Student: How does a small helical binder cover a site where greasy side chains lie among histidines, lysines and acidic groups? The target is methylmalonyl-CoA epimerase from the Bacteroidota/Chlorobiota group, and the minibinder has 70 residues.

Target: MLKIEHLGIAVDDLEQSIPIYEKLLNSPCYKTERVDSEGVMTAFFTVGMNKIELLQATHEDSPIAKFLAKKGKGFHHVAFETDDIDQEIQRLISEGFELIHLHPKKGADNKRIAFLHPNSTEKLLVELCQEIPTETTL

Starting binder: DNYDDFYSLMLLMSTLPEIDELVKKAGLSQSVAEENKRRLREYFEKNKDDFNAVRAFAQKIIAPLERAAQ

Predicted structure:
Amino acid sequence: MLKIEHLGIAVDDLEQSIPIYEKLLNSPCYKTERVDSEGVMTAFFTVGMNKIELLQATHEDSPIAKFLAKKGKGFHHVAFETDDIDQEIQRLISEGFELIHLHPKKGADNKRIAFLHPNSTEKLLVELCQEIPTETTL
Amino acid sequence: DNYDDFYSLMLLMSTLPEIDELVKKAGLSQSVAEENKRRLREYFEKNKDDFNAVRAFAQKIIAPLERAAQ
Repeated sequence: MLKIEHLGIAVDDLEQSIPIYEKLLNSPCYKTERVDSEGVMTAFFTVGMNKIELLQATHEDSPIAKFLAKKGKGFHHVAFETDDIDQEIQRLISEGFELIHLHPKKGADNKRIAFLHPNSTEKLLVELCQEIPTETTL
Repeated sequence: DNYDDFYSLMLLMSTLPEIDELVKKAGLSQSVAEENKRRLREYFEKNKDDFNAVRAFAQKIIAPLERAAQ
């Protein structure tokens, strides 16, 4: 693992939550991103070398909407950055950790991601993420 | 206090696009993708509170498509 890349926080409404976090962090939201494959709208804040991500559901059938209905607003997941997600997954499986997804997938912020099932992490939803290389532009 | 329906849904949403990708890569018809997605959705609706069962079924759907796409 290279670092904690971000913390994900489930919120009901980004319009309400973004101003709260701008005041809390004394820093602007620098990006929002819609990720239809995850059913989320994400708002990003930098905190040192790490990030806070606010997560709003885009529809009632998304996993984030299900989380909000059962747990309410609050801490959703921690993401750890790796330089080789495929290798890290194989290592974690060999140590007895369980993946939710069958394979890594594209997530927000140009990352390949996979989640570990909380059953193997003491009830914590853990994301692994790897930056997708950007093609060089001339 | 069972959150497996939430984790099963995360698995479902990641697996449905994967079916489309593999069917395309294997040169199979779109009807193959539609039928496999229908089977996976149906299994999910009946079993979503059992994450291990849904995940095993998703792997059963994906594995032959992966072989066909090689």

Tutor: It has to bury nonpolar surface while leaving polar groups with partners or access to water. All structures and binding outcomes here are computed, with no affinity measurements behind them. Each design edits the best so far, the working design.

Student: What does M13R do in the binder's first helix?

Tutor: It is predicted to be beneficial. Methionine rests against target E38 and P63. Arginine keeps P63 and hydrogen-bonds to the target's D36 backbone, and its charge plausibly suits that acidic stretch. Binder D4 and L11 also gain contacts with target H117 and I100, respectively. M13R enters the working design.

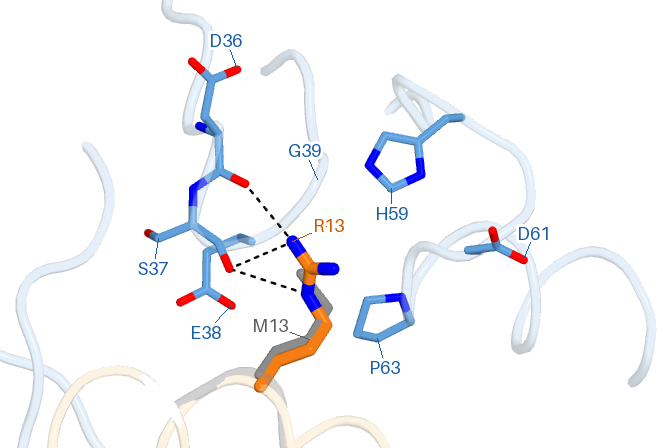
M13R near target D36, E38 and P63, with the old side chain gray, the new one orange and target residues blue. In every panel, a dashed line is a polar contact in that particular model; the text counts only contacts that most of the models share.

Student: And I62V, in the third helix?

Tutor: The prediction is neutral, so isoleucine stays. Both side chains reach target L102, suggesting that the extra carbon adds little.

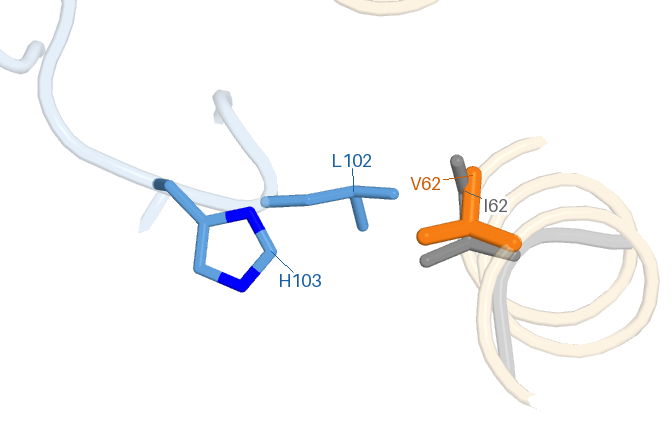
I62V beside target L102 and H103.

Student: What about L11Y, in the first helix?

Tutor: That design is predicted to bind far worse. Leucine nestles against target I100 and L102, whereas with tyrosine the model cannot place the binder reliably. The ring may be too bulky for that spot.

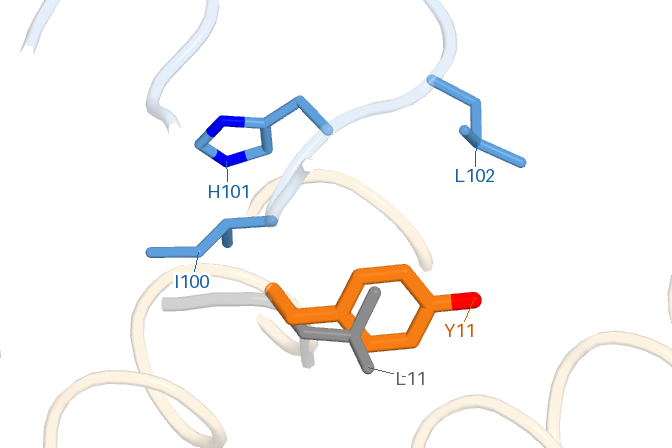
L11Y beside target I100, H101 and L102.

Student: How does F51M fare in the third helix?

Tutor: It is less likely to bind, by the model. Methionine still meets target I100 and H117, and binder F6 gains contact with target K66, so the contacts alone do not explain it. A flat, rigid ring may fit better than a flexible chain.

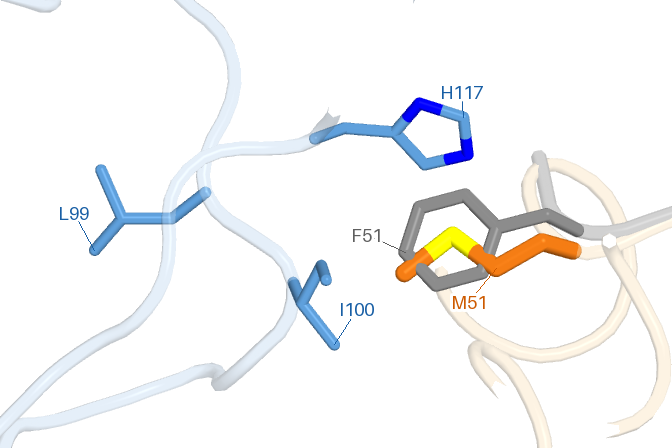
F51M beside target I100 and H117.

Student: What happens with L11E?

Tutor: It is predicted to be strongly deleterious, and no dependable binding arrangement emerges. Putting a carboxylate where leucine covers target I100 and L102 would probably strip water from a charge without giving it a partner.

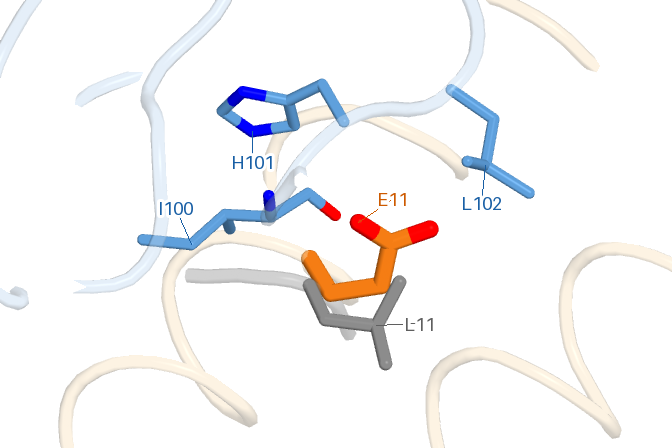
L11E near target I100 and L102.

Student: And Y3D, in the opening loop?

Tutor: This design is predicted to bind better. Tyrosine leans on target K71, while aspartate forms salt bridges with K70 and K71, a natural match for lysines. Binder F6 also shifts from target P63 toward K66, K70 and K71. The working design becomes Y3D+M13R.

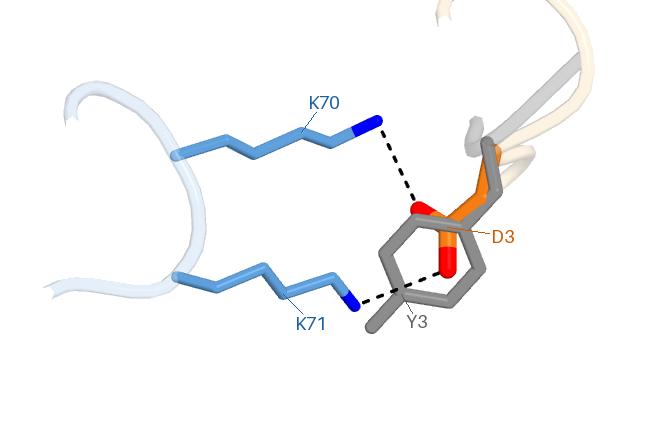
Y3D beside target K70 and K71.

Student: What if D3A follows?

Tutor: It is predicted to be neutral, although alanine gives up those salt bridges and only grazes target K70. Binder D4 switches from target H117 to a salt bridge with K70, which may compensate. Alternatively, removing tyrosine may account for part of the earlier gain. D3 stays.

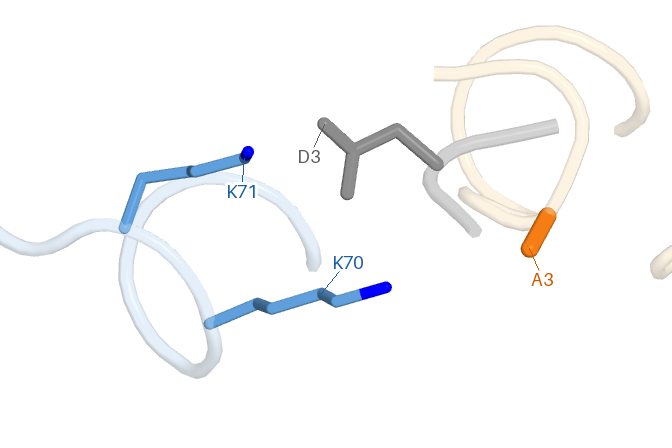
D3A beside target K70 and K71.

Student: What about D4N, at the start of the first helix?

Tutor: Predicted binding is about the same, and D4 is kept. Either residue hydrogen-bonds to target H117, so that contact apparently needs no charge.

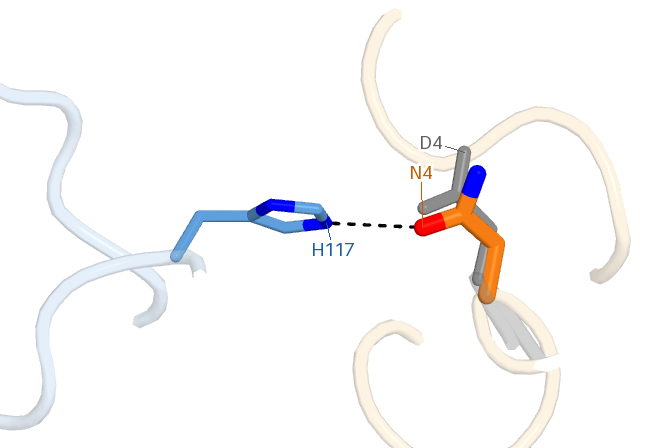
D4N beside target H117.

Student: And Y7R, a turn further along?

Tutor: The model makes it far less likely to bind. Arginine touches the same target residues as tyrosine, I100, H117, P118 and L125, though binder D4 loses its hydrogen bond to H117. This largely nonpolar patch probably accommodates an aromatic ring much better than a charge.

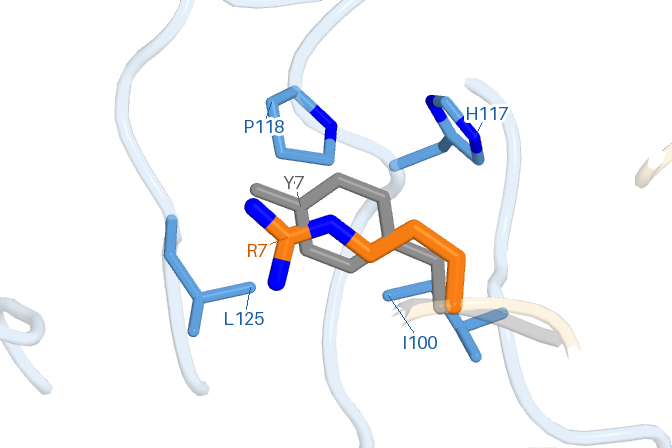
Y7R among target I100, H117, P118 and L125.

Student: What does E18L do, later in that helix?

Tutor: It comes out neutral in the prediction and is not adopted. Leucine stays against target H103 without glutamate's hydrogen bond. Perhaps that bond gains little over bonding to water, or nonpolar contact makes up for it.

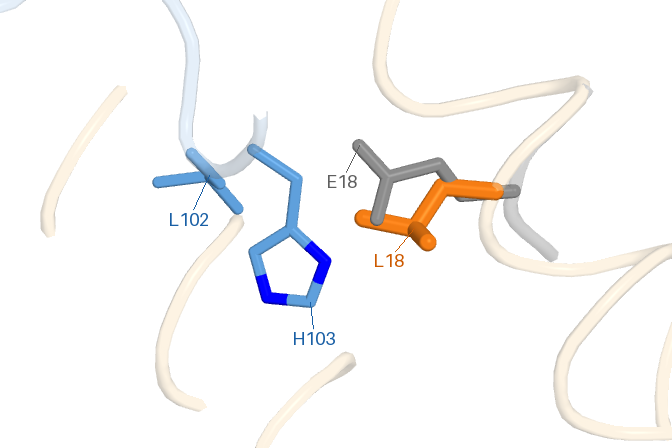
E18L near target L102 and H103.

Student: How about F51L?

Tutor: It is predicted to bind worse. Leucine retains contact with target I100 and H117, but binder R55 loses its hydrogen bonds to the backbone of target I100 and H101. With methionine also falling short, greasiness alone seems insufficient here, and the ring's shape may matter.

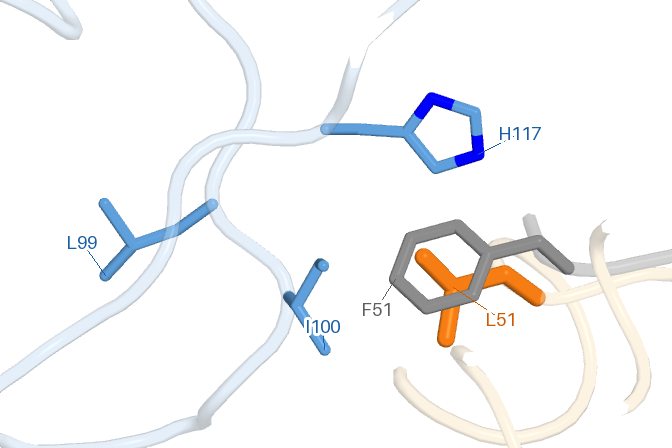
F51L near target L99, I100 and H117.

Student: And L9D, in the first helix?

Tutor: The edit is predicted to be neutral, so leucine remains. Leucine lies against target P63 and K66; aspartate lets go of P63 and forms a salt bridge with K66. Binder R13 also moves its hydrogen bond from the backbone of target D36 to that of D61. The gains and losses may cancel.

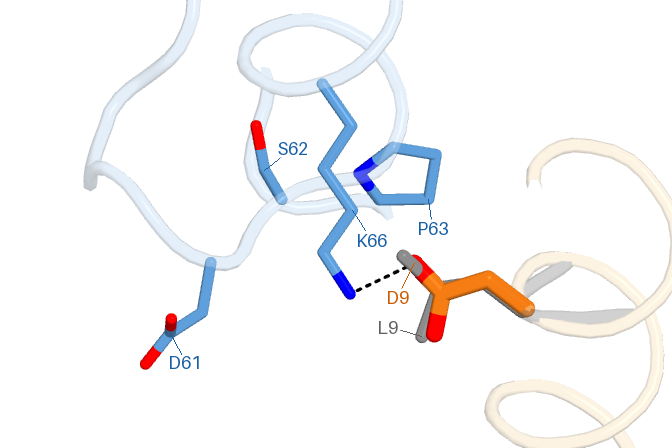
L9D near target D61, P63 and K66.

Student: What about D1E, at the binder's tip?

Tutor: Predicted binding is essentially unchanged, and D1 stays. Aspartate only brushes target K71 and glutamate finds no lasting partner, so little seems at stake.

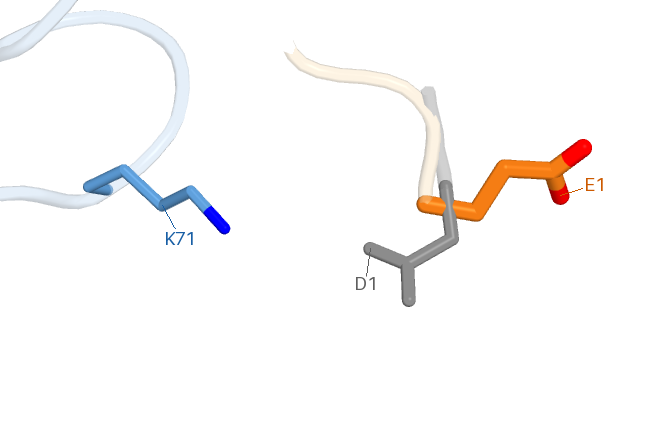
D1E near target K71.

Student: What does Y7F do?

Tutor: It is predicted to be deleterious. Without the hydroxyl, the ring keeps target I100, H117 and P118 but no longer reaches L125. Since arginine reaches L125 and suffers a larger penalty, the patch seems to favor tyrosine's combination of ring and reach.

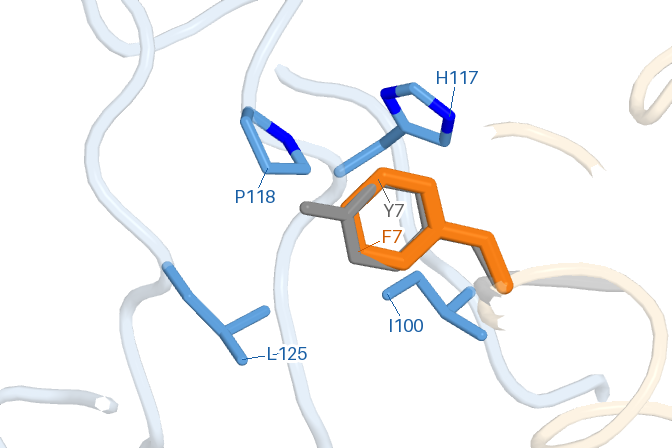
Y7F among target I100, H117, P118 and L125.

Student: And R13M, returning to methionine?

Tutor: That design is less likely to bind, by the model. Contact with target P63 survives, but the hydrogen bond to the D36 backbone goes. This agrees with the earlier comparison and suggests that arginine's polar end is useful here.

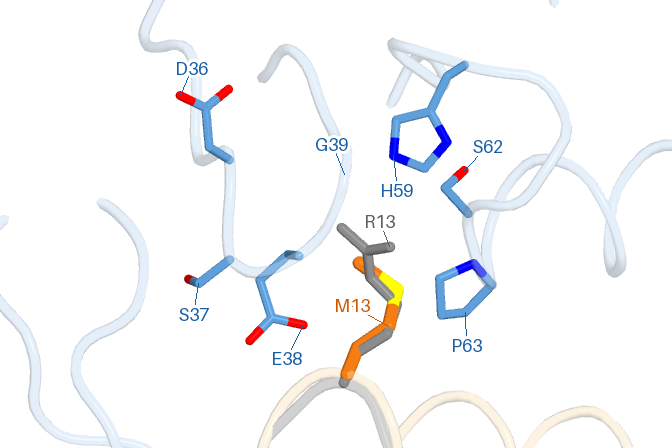
R13M near target D36, E38 and P63.

Student: What happens with D49E, in the loop before the third helix?

Tutor: A neutral result is predicted, and the edit is left out. Neither acid makes sustained contact with the target, so the added length presumably has nothing to engage.

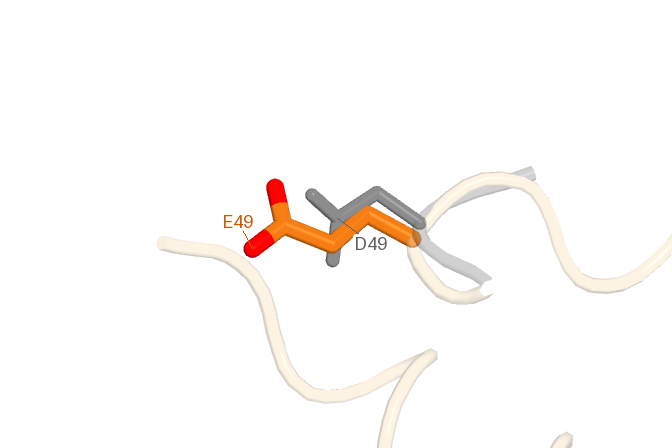
D49E, with no target residue close enough to draw.

Student: And F51P?

Tutor: It is predicted to bind far worse. Proline loses target I100 and scarcely reaches H117, while binder D4 loses its hydrogen bond to that histidine. Besides removing the ring, proline restricts the backbone and may distort the third helix.

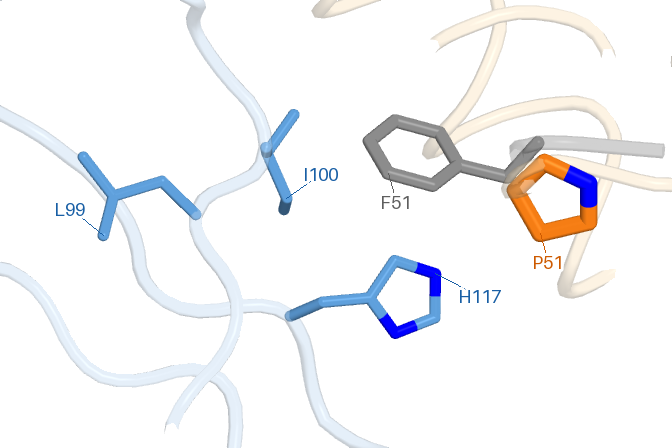
F51P near target I100 and H117.

Student: How does F6I fare in the first helix?

Tutor: It is more likely to bind, by the model, and joins the working design. Phenylalanine spreads across target K66, F67, K70 and K71, while isoleucine touches only K66 and F67. The smaller side chain may fit more comfortably beside the lysines, though no new contact explains the gain.

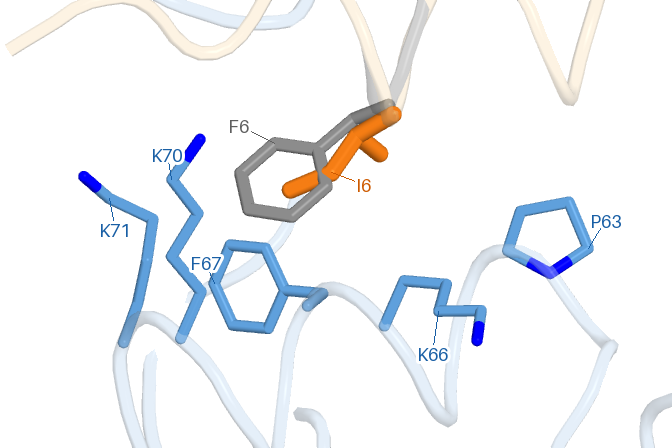
F6I near target K66, F67, K70 and K71.

Student: What about R39I, in the second helix?

Tutor: It is predicted to be neutral, so arginine stays. Neither residue engages the target steadily, which probably explains why losing the charge matters so little.

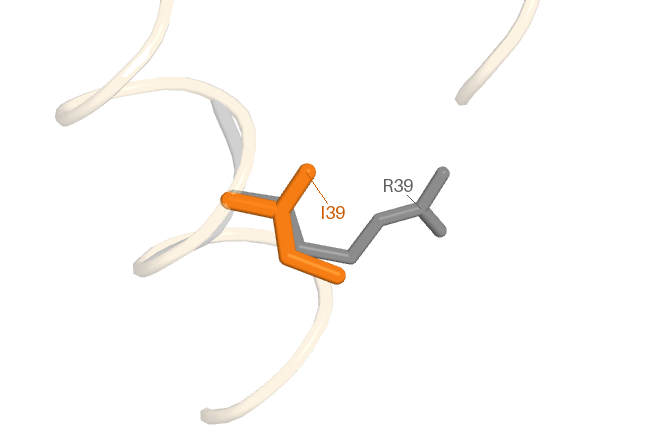
R39I, with no target residue close enough to draw.

Student: Which design ranks highest overall?

Tutor: Y3D+F6I+M13R, which is predicted to bind far better than the start and has a confidently modelled interface.

Its sequence is: DNDDDIYSLMLLRSTLPEIDELVKKAGLSQSVAEENKRRLREYFEKNKDDFNAVRAFAQKIIAPLERAAQ

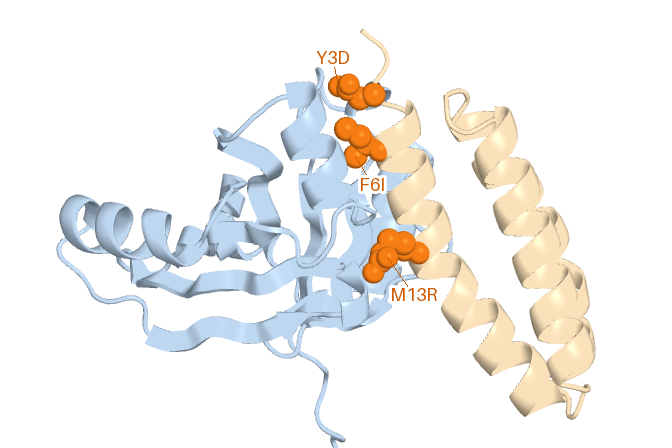
The final complex, with the target pale blue, the binder pale orange and the side chains of Y3D+F6I+M13R as orange spheres.

Student: So what does this target want from a binder?

Tutor: The predictions favor a closely fitted nonpolar core around target I100, L102 and H117, with tyrosine at binder position 7, leucine at 11 and phenylalanine at 51. Binder M10 shares that core, while S14 hydrogen-bonds to target H101, R55 to the backbone of L99 through H101, and E66 to H103, though no edit tests these positions.

At the edges, they favor arginine at binder position 13, reaching the backbone of target D36 and S37, and isoleucine over phenylalanine at 6. Aspartate at 3 suits the target's lysines, although alanine does about as well. Binder positions 1, 4, 9, 18, 39, 49 and 62 tolerate the edits tried.

They disfavor charge or a bulky ring at 11, arginine or loss of the hydroxyl at 7, and replacing the ring at 51, especially with proline.